# Side-chain swaps in a nanobody against YbeY

The target was the rRNA maturation RNase YbeY from Candidatus Chisholmbacteria: MVKIVIRAEARFPVNRDRVRGAVGKVVDEYGVKEAVVNVIVVGKRQMAKLNRQWLGREGATDVLSFPLEDVESRESSQAGFVYPPDLPLMLGDVVVCWPEAIKQAAERNVLVDDEVAMLVEHGLRHLLGEHHD

The starting nanobody, numbered sequentially rather than by an antibody scheme, was: EVQLQASGGGLVQPGGSLRLSCAASGIDVSNAIMSWYRQAPGKQREVVATILQGRGTIYQDSVEGRFTISRDMAKNTVYLQMNSLKPEDTAVYFCNADGYEGDHEEYWGQGTQVTVSS

A model of the two together, with the target as the first chain:
């Protein structure tokens, strides 16, 4: 089972079912059966802080991904130690900037819920691609 | 109203360990981006570790594998476990809470001195 943790301030009316659907789609594409995925919806200031402090970029961006652990490192650790097959994979955090999602939805003439879903899919593919490709 | 009380600094020999604590009041540590920063003499303040509202943690390259950020929600406290300390870790360490509701306020604790010297 994939567990999806969504954290958003009350002022961001995130469609949680749409986000869960987006996560489910991507984890199914990658064949992930057990995982914990965190989706964090933030404002422009918090995103700009994360972007500047951890990526050296100025301003807010639409989505960032922060892996919880290195799958390659985990596979190396597994060389001498076997994890139970039913333990969930802790993928990390997908951080979405709500104001940037609104701006991009308007620019692309799509619903905000669909834009947020696309950003979540993109961020999660980055997490999974870094660990599987 | 928001208060962050950082503690746990001290003098330690290279290779030693310290655990910093940041006790928060007026803010819920599980609903904020919590970070540890440090400022060495003559240097700019730099972020060392961040724990996101979820479970995500991010570390400065120079401390990854040696430092661990965590939180205890029952005590509303964030920790920085510092192992294998080196002289270049010498700095004043600051707790930071990047607020959550309303107008997104950032809060700073008082610094706690960490000195790594033989």
């Amino acid at each position: 089972m994939v567990k999806i943790v969504i954290r958003a301030e009350a002022r961001f009316p995130v469609n949680r079912d749409r986000v869960r659907g987006a996560v489910g789609k991507v984890v199914d594409e990658y064949g992930v059966k057990e995982a914990v995925v965190n989706v964090i919806v933030v404002g422009k200031r918090q995103m700009a802080k994360l972007n500047r402090q951890w990526l050296g970029r100025e301003g807010a961006t639409d989505v960032l991904s922060f892996p919880l652990e290195d799958v390659e490192s985990r596979e190396s650790s597994q060389a001498g130690f076997v994890y139970p097959p039913d333990l969930p994979l802790m993928l990390g955090d997908v951080v979405v900037c709500w104001p940037e999602a609104i701006k991009q939805a308007a620019e692309r003439n799509v619903l905000v819920d669909d834009e947020v879903a696309m950003l979540v899919e993109h961020g999660l593919r980055h997490l999974l691609g870094e660990h599987h490709d | 109203e928001v208060q962050l009380q950082a503690s746990g600094g001290g003098l330690v020999q290279p290779g030693g360990s310290l655990r910093l604590s940041c006790a928060a009041s007026g803010i819920d540590v599980s609903n904020a981006i919590m970070s540890w920063y440090r400022q060495a003499p003559g240097k700019q303040r730099e972020v060392v570790a961040t724990i996101l509202q979820g479970r995500g943690t991010i570390y400065q390259d120079s401390v990854e594998g040696r430092f661990t950020i965590s939180r205890d929600m029952a005590k509303n406290t964030v920790y920085l476990q510092m192992n294998s300390l080196k002289p270049e870790d010498t700095a004043v360490y600051f707790c930071n809470a990047d607020g959550y509701e309303g107008d997104h306020e950032e809060y700073w604790g008082q610094g706690t001195q960490v000195t790594v010297s033989s």

All structures and binding effects described here were predicted by a model, and none was measured in an experiment.

## G102N

The swap G102N, in the binder's CDR3, was predicted to be harmless but brought no gain. The glycine had only grazed target E9 and R11, and the asparagine found no lasting partner. A backbone hydrogen bond from binder G99 to target Q46 also disappeared, at no apparent cost. The starting design remained the incumbent, the best design so far.

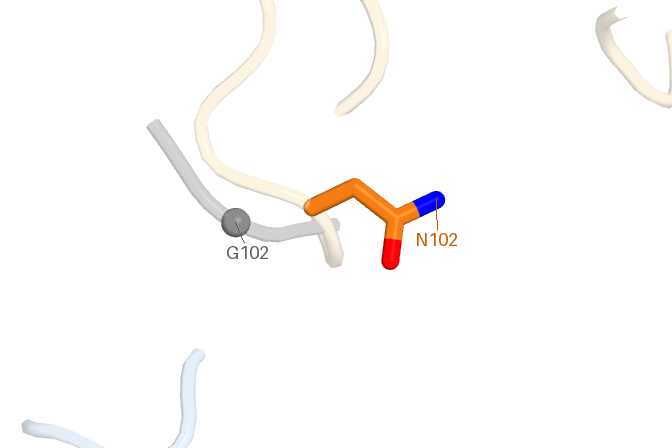
G102N with the old binder laid onto the new pose, the old side chain gray and the new one orange; target residues, otherwise blue, are too distant to be drawn. These views use one predicted model apiece and draw its polar contacts as dashes; the text counts only contacts that most of the models share.

## E106D

Shortening a CDR3 acid with E106D left the variant level with the incumbent, and it was not kept. The glutamate had formed a salt bridge with K49 on a target helix. The aspartate paired with both K49 and nearby R45, while binder Y100 settled against target E9. Either acid seemed to suit this basic patch, and the added contacts conferred no advantage.

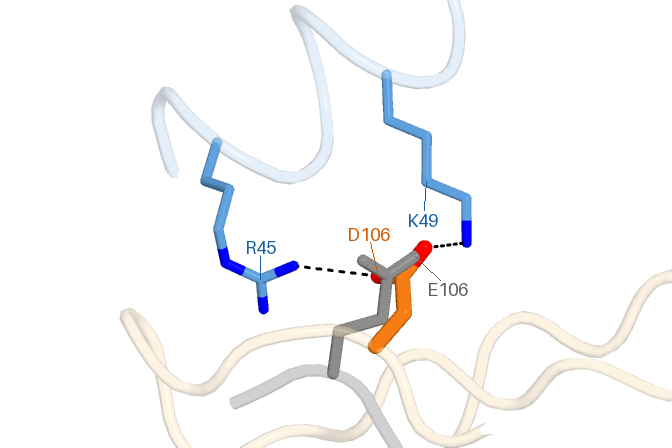
E106D with target R45 and K49.

## D98S

D98S, also in CDR3, scored far below the incumbent. The aspartate had formed salt bridges with target R45 and K49, and had lain against Q46, hydrogen bonding to it through both side chain and backbone. With serine, the model could not place the binder reliably, so there were no new contacts to read. A small neutral hydroxyl probably could not replace a carboxylate between basic side chains.

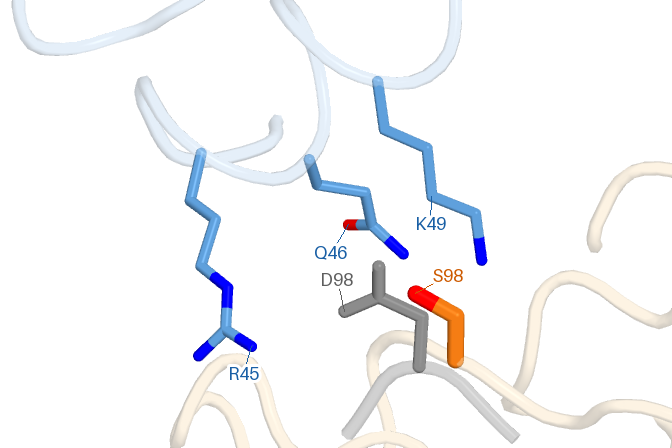
D98S with target R45, Q46 and K49.

## D98E

The D98E variant came out behind in the prediction. It too lacked a dependable pose, leaving the fate of the contacts with target R45, Q46 and K49 unknown. Glutamate kept the charge and cost less than serine had, but its extra methylene presumably put the carboxylate out of position. Length appeared to matter here in a way it had not at binder position 106.

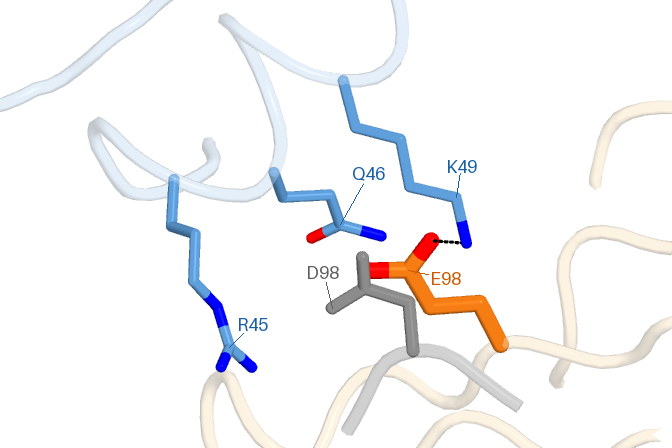
D98E with target R45, Q46 and K49.

## G54D and D98N

Combining G54D in CDR2 with D98N in CDR3 made the variant far less likely to bind, by the model. Binder G54 had sat at the fringe of target R7, N38, I40 and D93, and no trustworthy arrangement emerged after the swaps. Asparagine lacked the charge that binder D98 had offered to target R45 and K49, while an acid at 54 might have repelled target D93. Either swap, or both, could have done the damage.

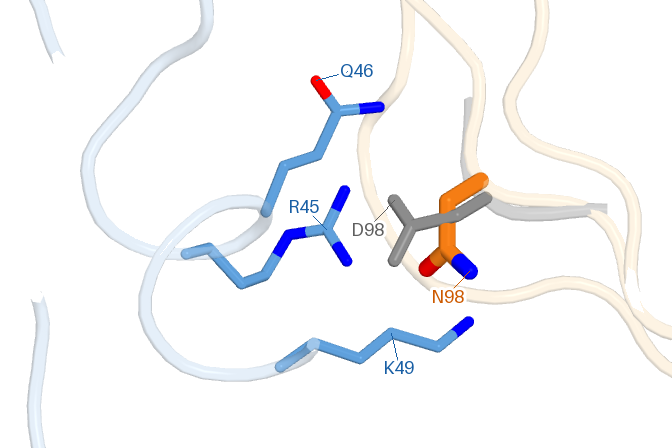
D98N, with the variant laid onto the earlier design's pose, beside target R45, Q46 and K49.

## I58K

I58K, in CDR2, scored above the starting design and became the incumbent. Like the isoleucine, the lysine rested against target W54 and F66. Its methylene chain could cover aromatic surface while leaving the charged tip free to meet solvent or a ring face.

The contact changes lay elsewhere. Binder T57 gained a main-chain hydrogen bond with the backbone of target P67, and the backbones of binder G54 and E101 bonded to target D93 and E9, respectively. Binder L52 lost touch with target L50, and binder Q53 lost its backbone bond to target R7. The benefit may have come from a better seating of CDR2.

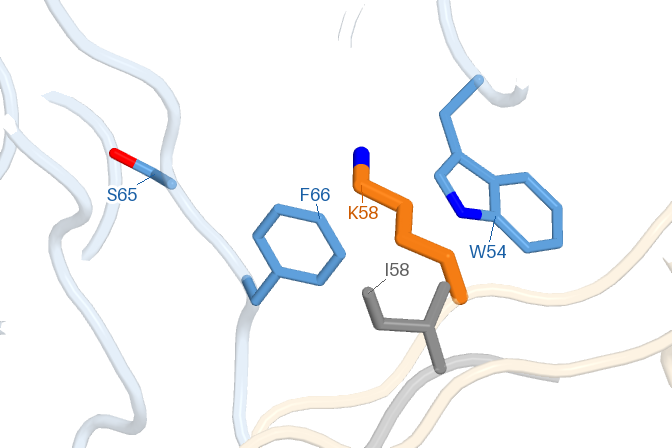
I58K with target W54, S65 and F66.

## R55G and H104E

R55G in CDR2 and H104E in CDR3 together came out ahead in the prediction, and both were carried forward. Binder R55 had made a backbone hydrogen bond to target D93, whereas the glycine merely brushed D93 and L68. Binder H104 had been in marginal contact with target R45, and the glutamate held no stable contact. Binder N31, E101 and D103 also lost their respective contacts with target R7, E9 and R45.

These losses did not explain the gain. A more negative binder might have suited the target's basic patch, but neither swap was tested alone.

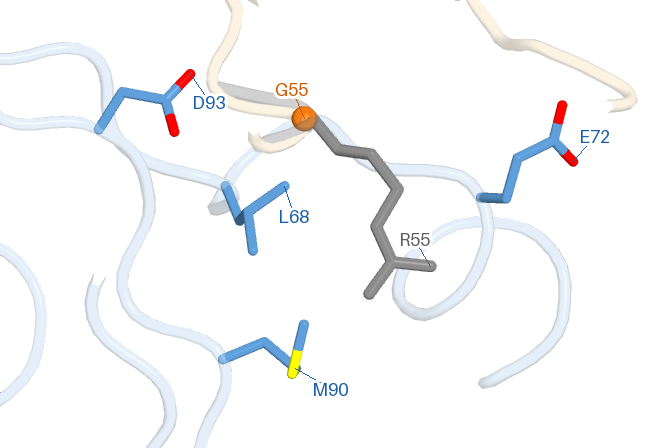
R55G with target L68, E72, M90 and D93.

## K58L

K58L was predicted to be harmful, so the lysine stayed. Leucine still lay against target W54 and F66, but the backbone bond between binder T57 and target P67 was gone. Binder L52 shifted from target I40 to L50, and binder D98 lost a hydrogen bond to target Q46. Neither isoleucine nor leucine had supported the bond to P67, which suggested that the unbranched, charged lysine let CDR2 sit more favorably.

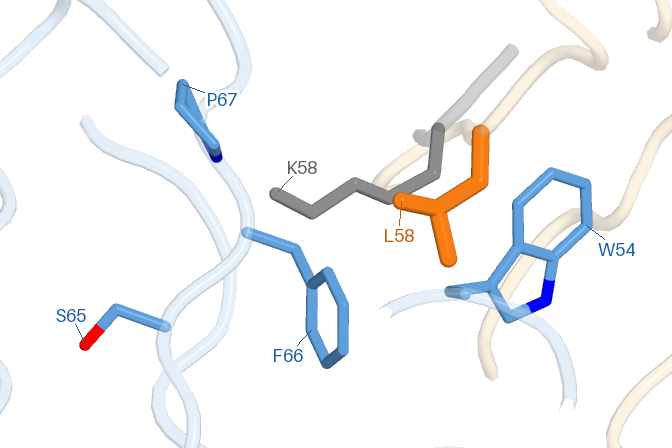
K58L with target W54, S65, F66 and P67.

## I33G

With I33G in CDR1, the variant scored below the incumbent. The isoleucine had leaned on L50 of the target helix, and glycine kept no regular contact with the target. Target Q46 also lost its packing with binder D98 and its bond to the backbone of binder G99. The hydrophobic side chain probably both covered L50 and helped support the neighboring CDR3.

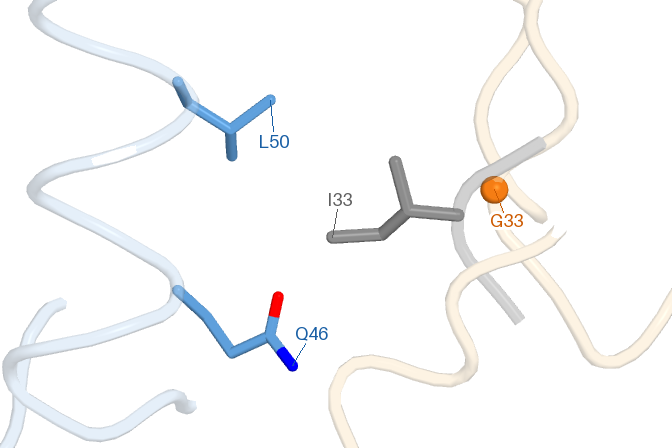
I33G with target Q46 and L50.

## E101S and G102N

The CDR3 pair E101S and G102N came out behind in the prediction. Serine, like the glutamate before it, only skimmed target E9, and the asparagine gave up glycine's faint contact with target R11. Binder D98 lost its packing and hydrogen bond with target Q46 and moved against K49, while binder Y100 parted from target E9. The earlier neutral result for G102N cast suspicion on E101S, but that result came from a different background, so the blame could not be firmly assigned.

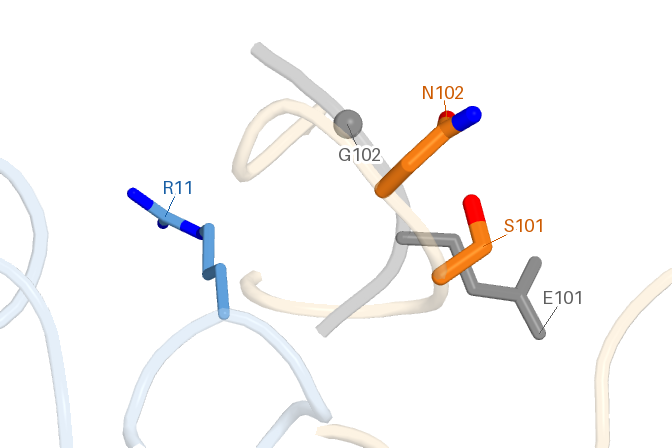
G102N and E101S with target R11.

## G99N

G99N, in CDR3, scored far below the incumbent. The glycine backbone had hydrogen bonded to target Q46, whereas the asparagine made only glancing contact with R45 and Q46. That bond had vanished harmlessly in the G102N variant, so its loss was a poor explanation. More plausibly, an amide side chain was too large or too polar for this spot in the loop.

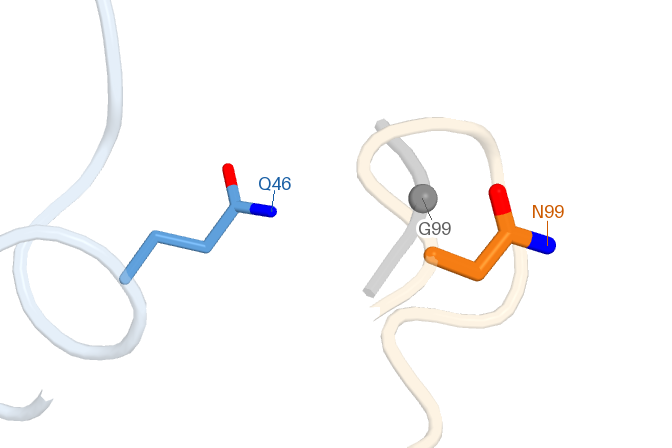
G99N with target Q46.

## L52D and G99S

L52D in CDR2 with G99S in CDR3 was predicted to be very harmful. The leucine had nestled against target I40, F66 and D93, and the glycine backbone had bonded to target Q46. The variant yielded no convincing binding geometry. Burying a carboxylate on hydrophobic surface beside another aspartate would be expected to be costly, although the serine's share of the damage remained unknown.

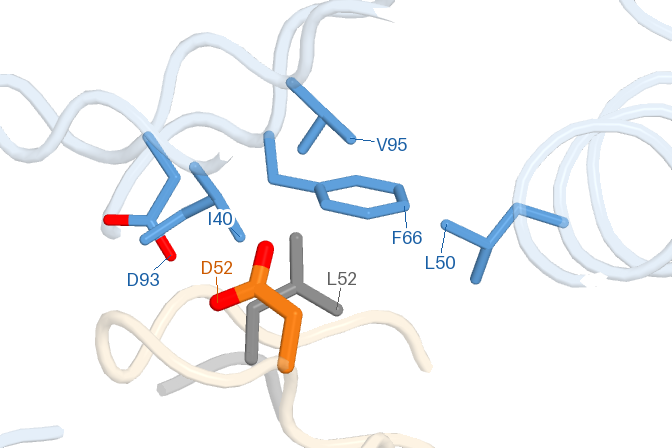
L52D with target I40, L50, F66, D93 and V95.

## Y100S

The CDR3 swap Y100S scored about level with the incumbent and was not adopted. Tyrosine had lain against target E9. Serine hydrogen bonded to E9 instead and reached target R45 through its backbone, while binder L52 regained contact with target L50. Polar contacts apparently made up for the missing ring.

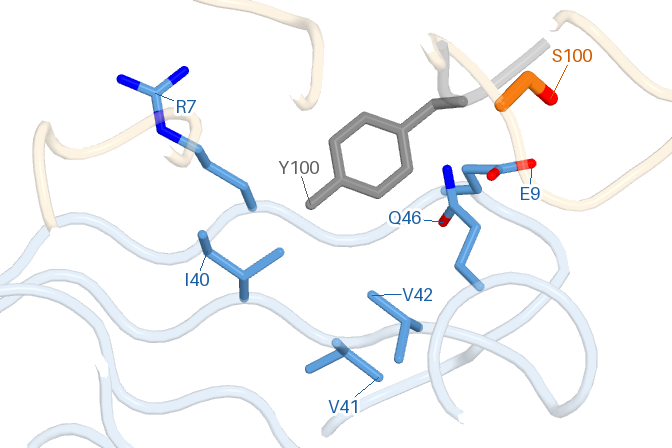
Y100S with target R7, E9, I40, V41, V42 and Q46.

## G99A

G99A made the variant more likely to bind, by the model, and it became the incumbent. The alanine hardly met target Q46, giving up glycine's backbone bond, and binder D98 no longer packed there either. Further along CDR3, however, the Y100 backbone bonded to target R45, while binder E101 gained a backbone bond to target E9 and rested against F12. A methyl group may have steered the loop into a useful conformation while fitting where asparagine had not.

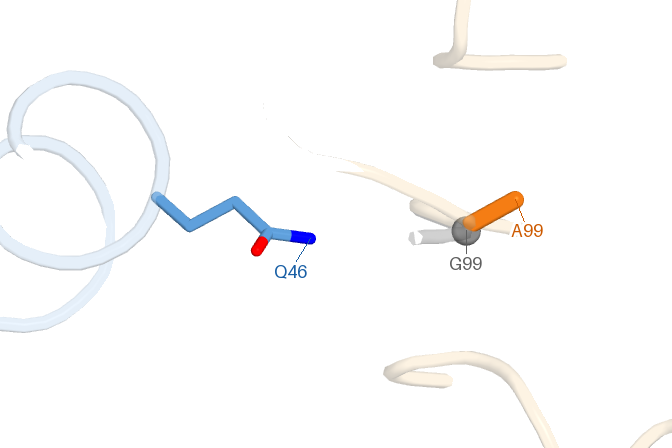
G99A with target Q46.

## Y100L

The Y100L variant fell far behind in the prediction and was discarded. Tyrosine had contacted target E9 and made a backbone bond to R45, but leucine turned to the hydrophobic I40 on a target strand. Binder E101 lost its contacts with target E9, F12 and the G43 backbone. New contacts from binder D98 and A99 to target Q46, and from binder G55 to target D93, did not compensate. Since serine had been tolerated, albeit before G99A, the likely problem was a purely hydrophobic side chain drawing the loop out of place.

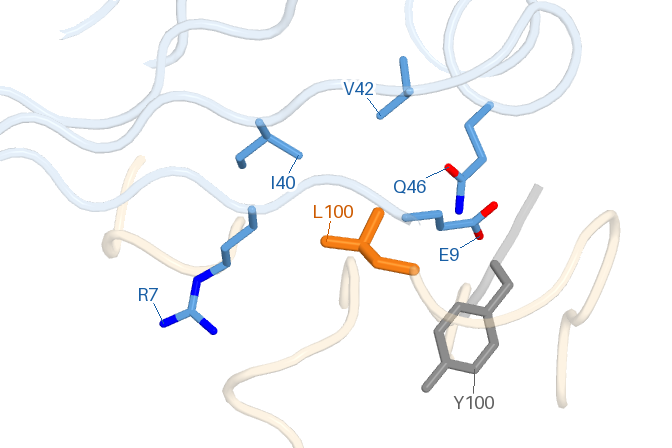
Y100L with target R7, E9, I40, V42 and Q46.

## The design with R55G, I58K, G99A and H104E

The best design carried these four swaps and scored far above the start, with a confidently predicted interface. Its sequence was: EVQLQASGGGLVQPGGSLRLSCAASGIDVSNAIMSWYRQAPGKQREVVATILQGGGTKYQDSVEGRFTISRDMAKNTVYLQMNSLKPEDTAVYFCNADAYEGDEEEYWGQGTQVTVSS

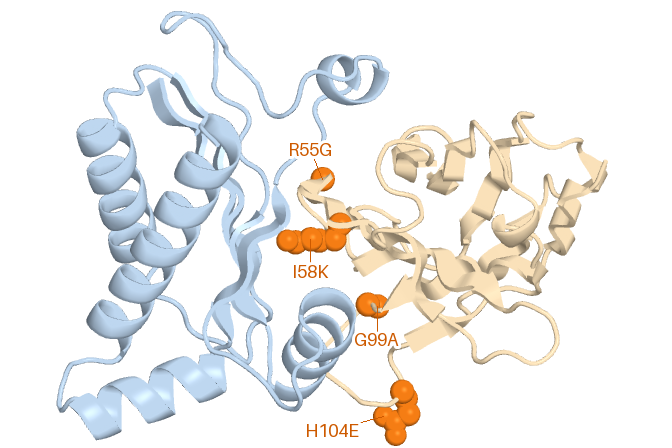
The whole final complex, with the target pale blue, the binder pale orange and the side chains that differ from the start as orange spheres.

## What the predictions favored against YbeY

At the target's basic helix, the predictions favored aspartate at binder position 98, paired with R45 and K49 and hydrogen bonded to Q46. Either acid served at binder 106. Alanine was preferred at 99, and tyrosine or serine suited 100, near target E9. In the final model, binder E101 lay against target F12 and hydrogen bonded to the backbone from G43 to Q46, at the start of the helix, a natural place for a carboxylate.

On the more hydrophobic surface, the favored design set binder I33 against target L50, binder L52 against I40 and F66, and binder K58 against W54 and F66. The CDR2 backbone bonded to target D93 and P67. Binder Y37, V47 and T50 met the target's Q53–W54 stretch, and binder Y59 and E64 reached target E69 and R74, although none of these was varied.

The predictions argued against neutralizing or lengthening binder D98, removing the side chain at 33, or placing a branched hydrophobe at 58, asparagine at 99 or leucine at 100. Acids at 52 and 54 and serine at 101 also looked unfavorable, though only as parts of paired swaps.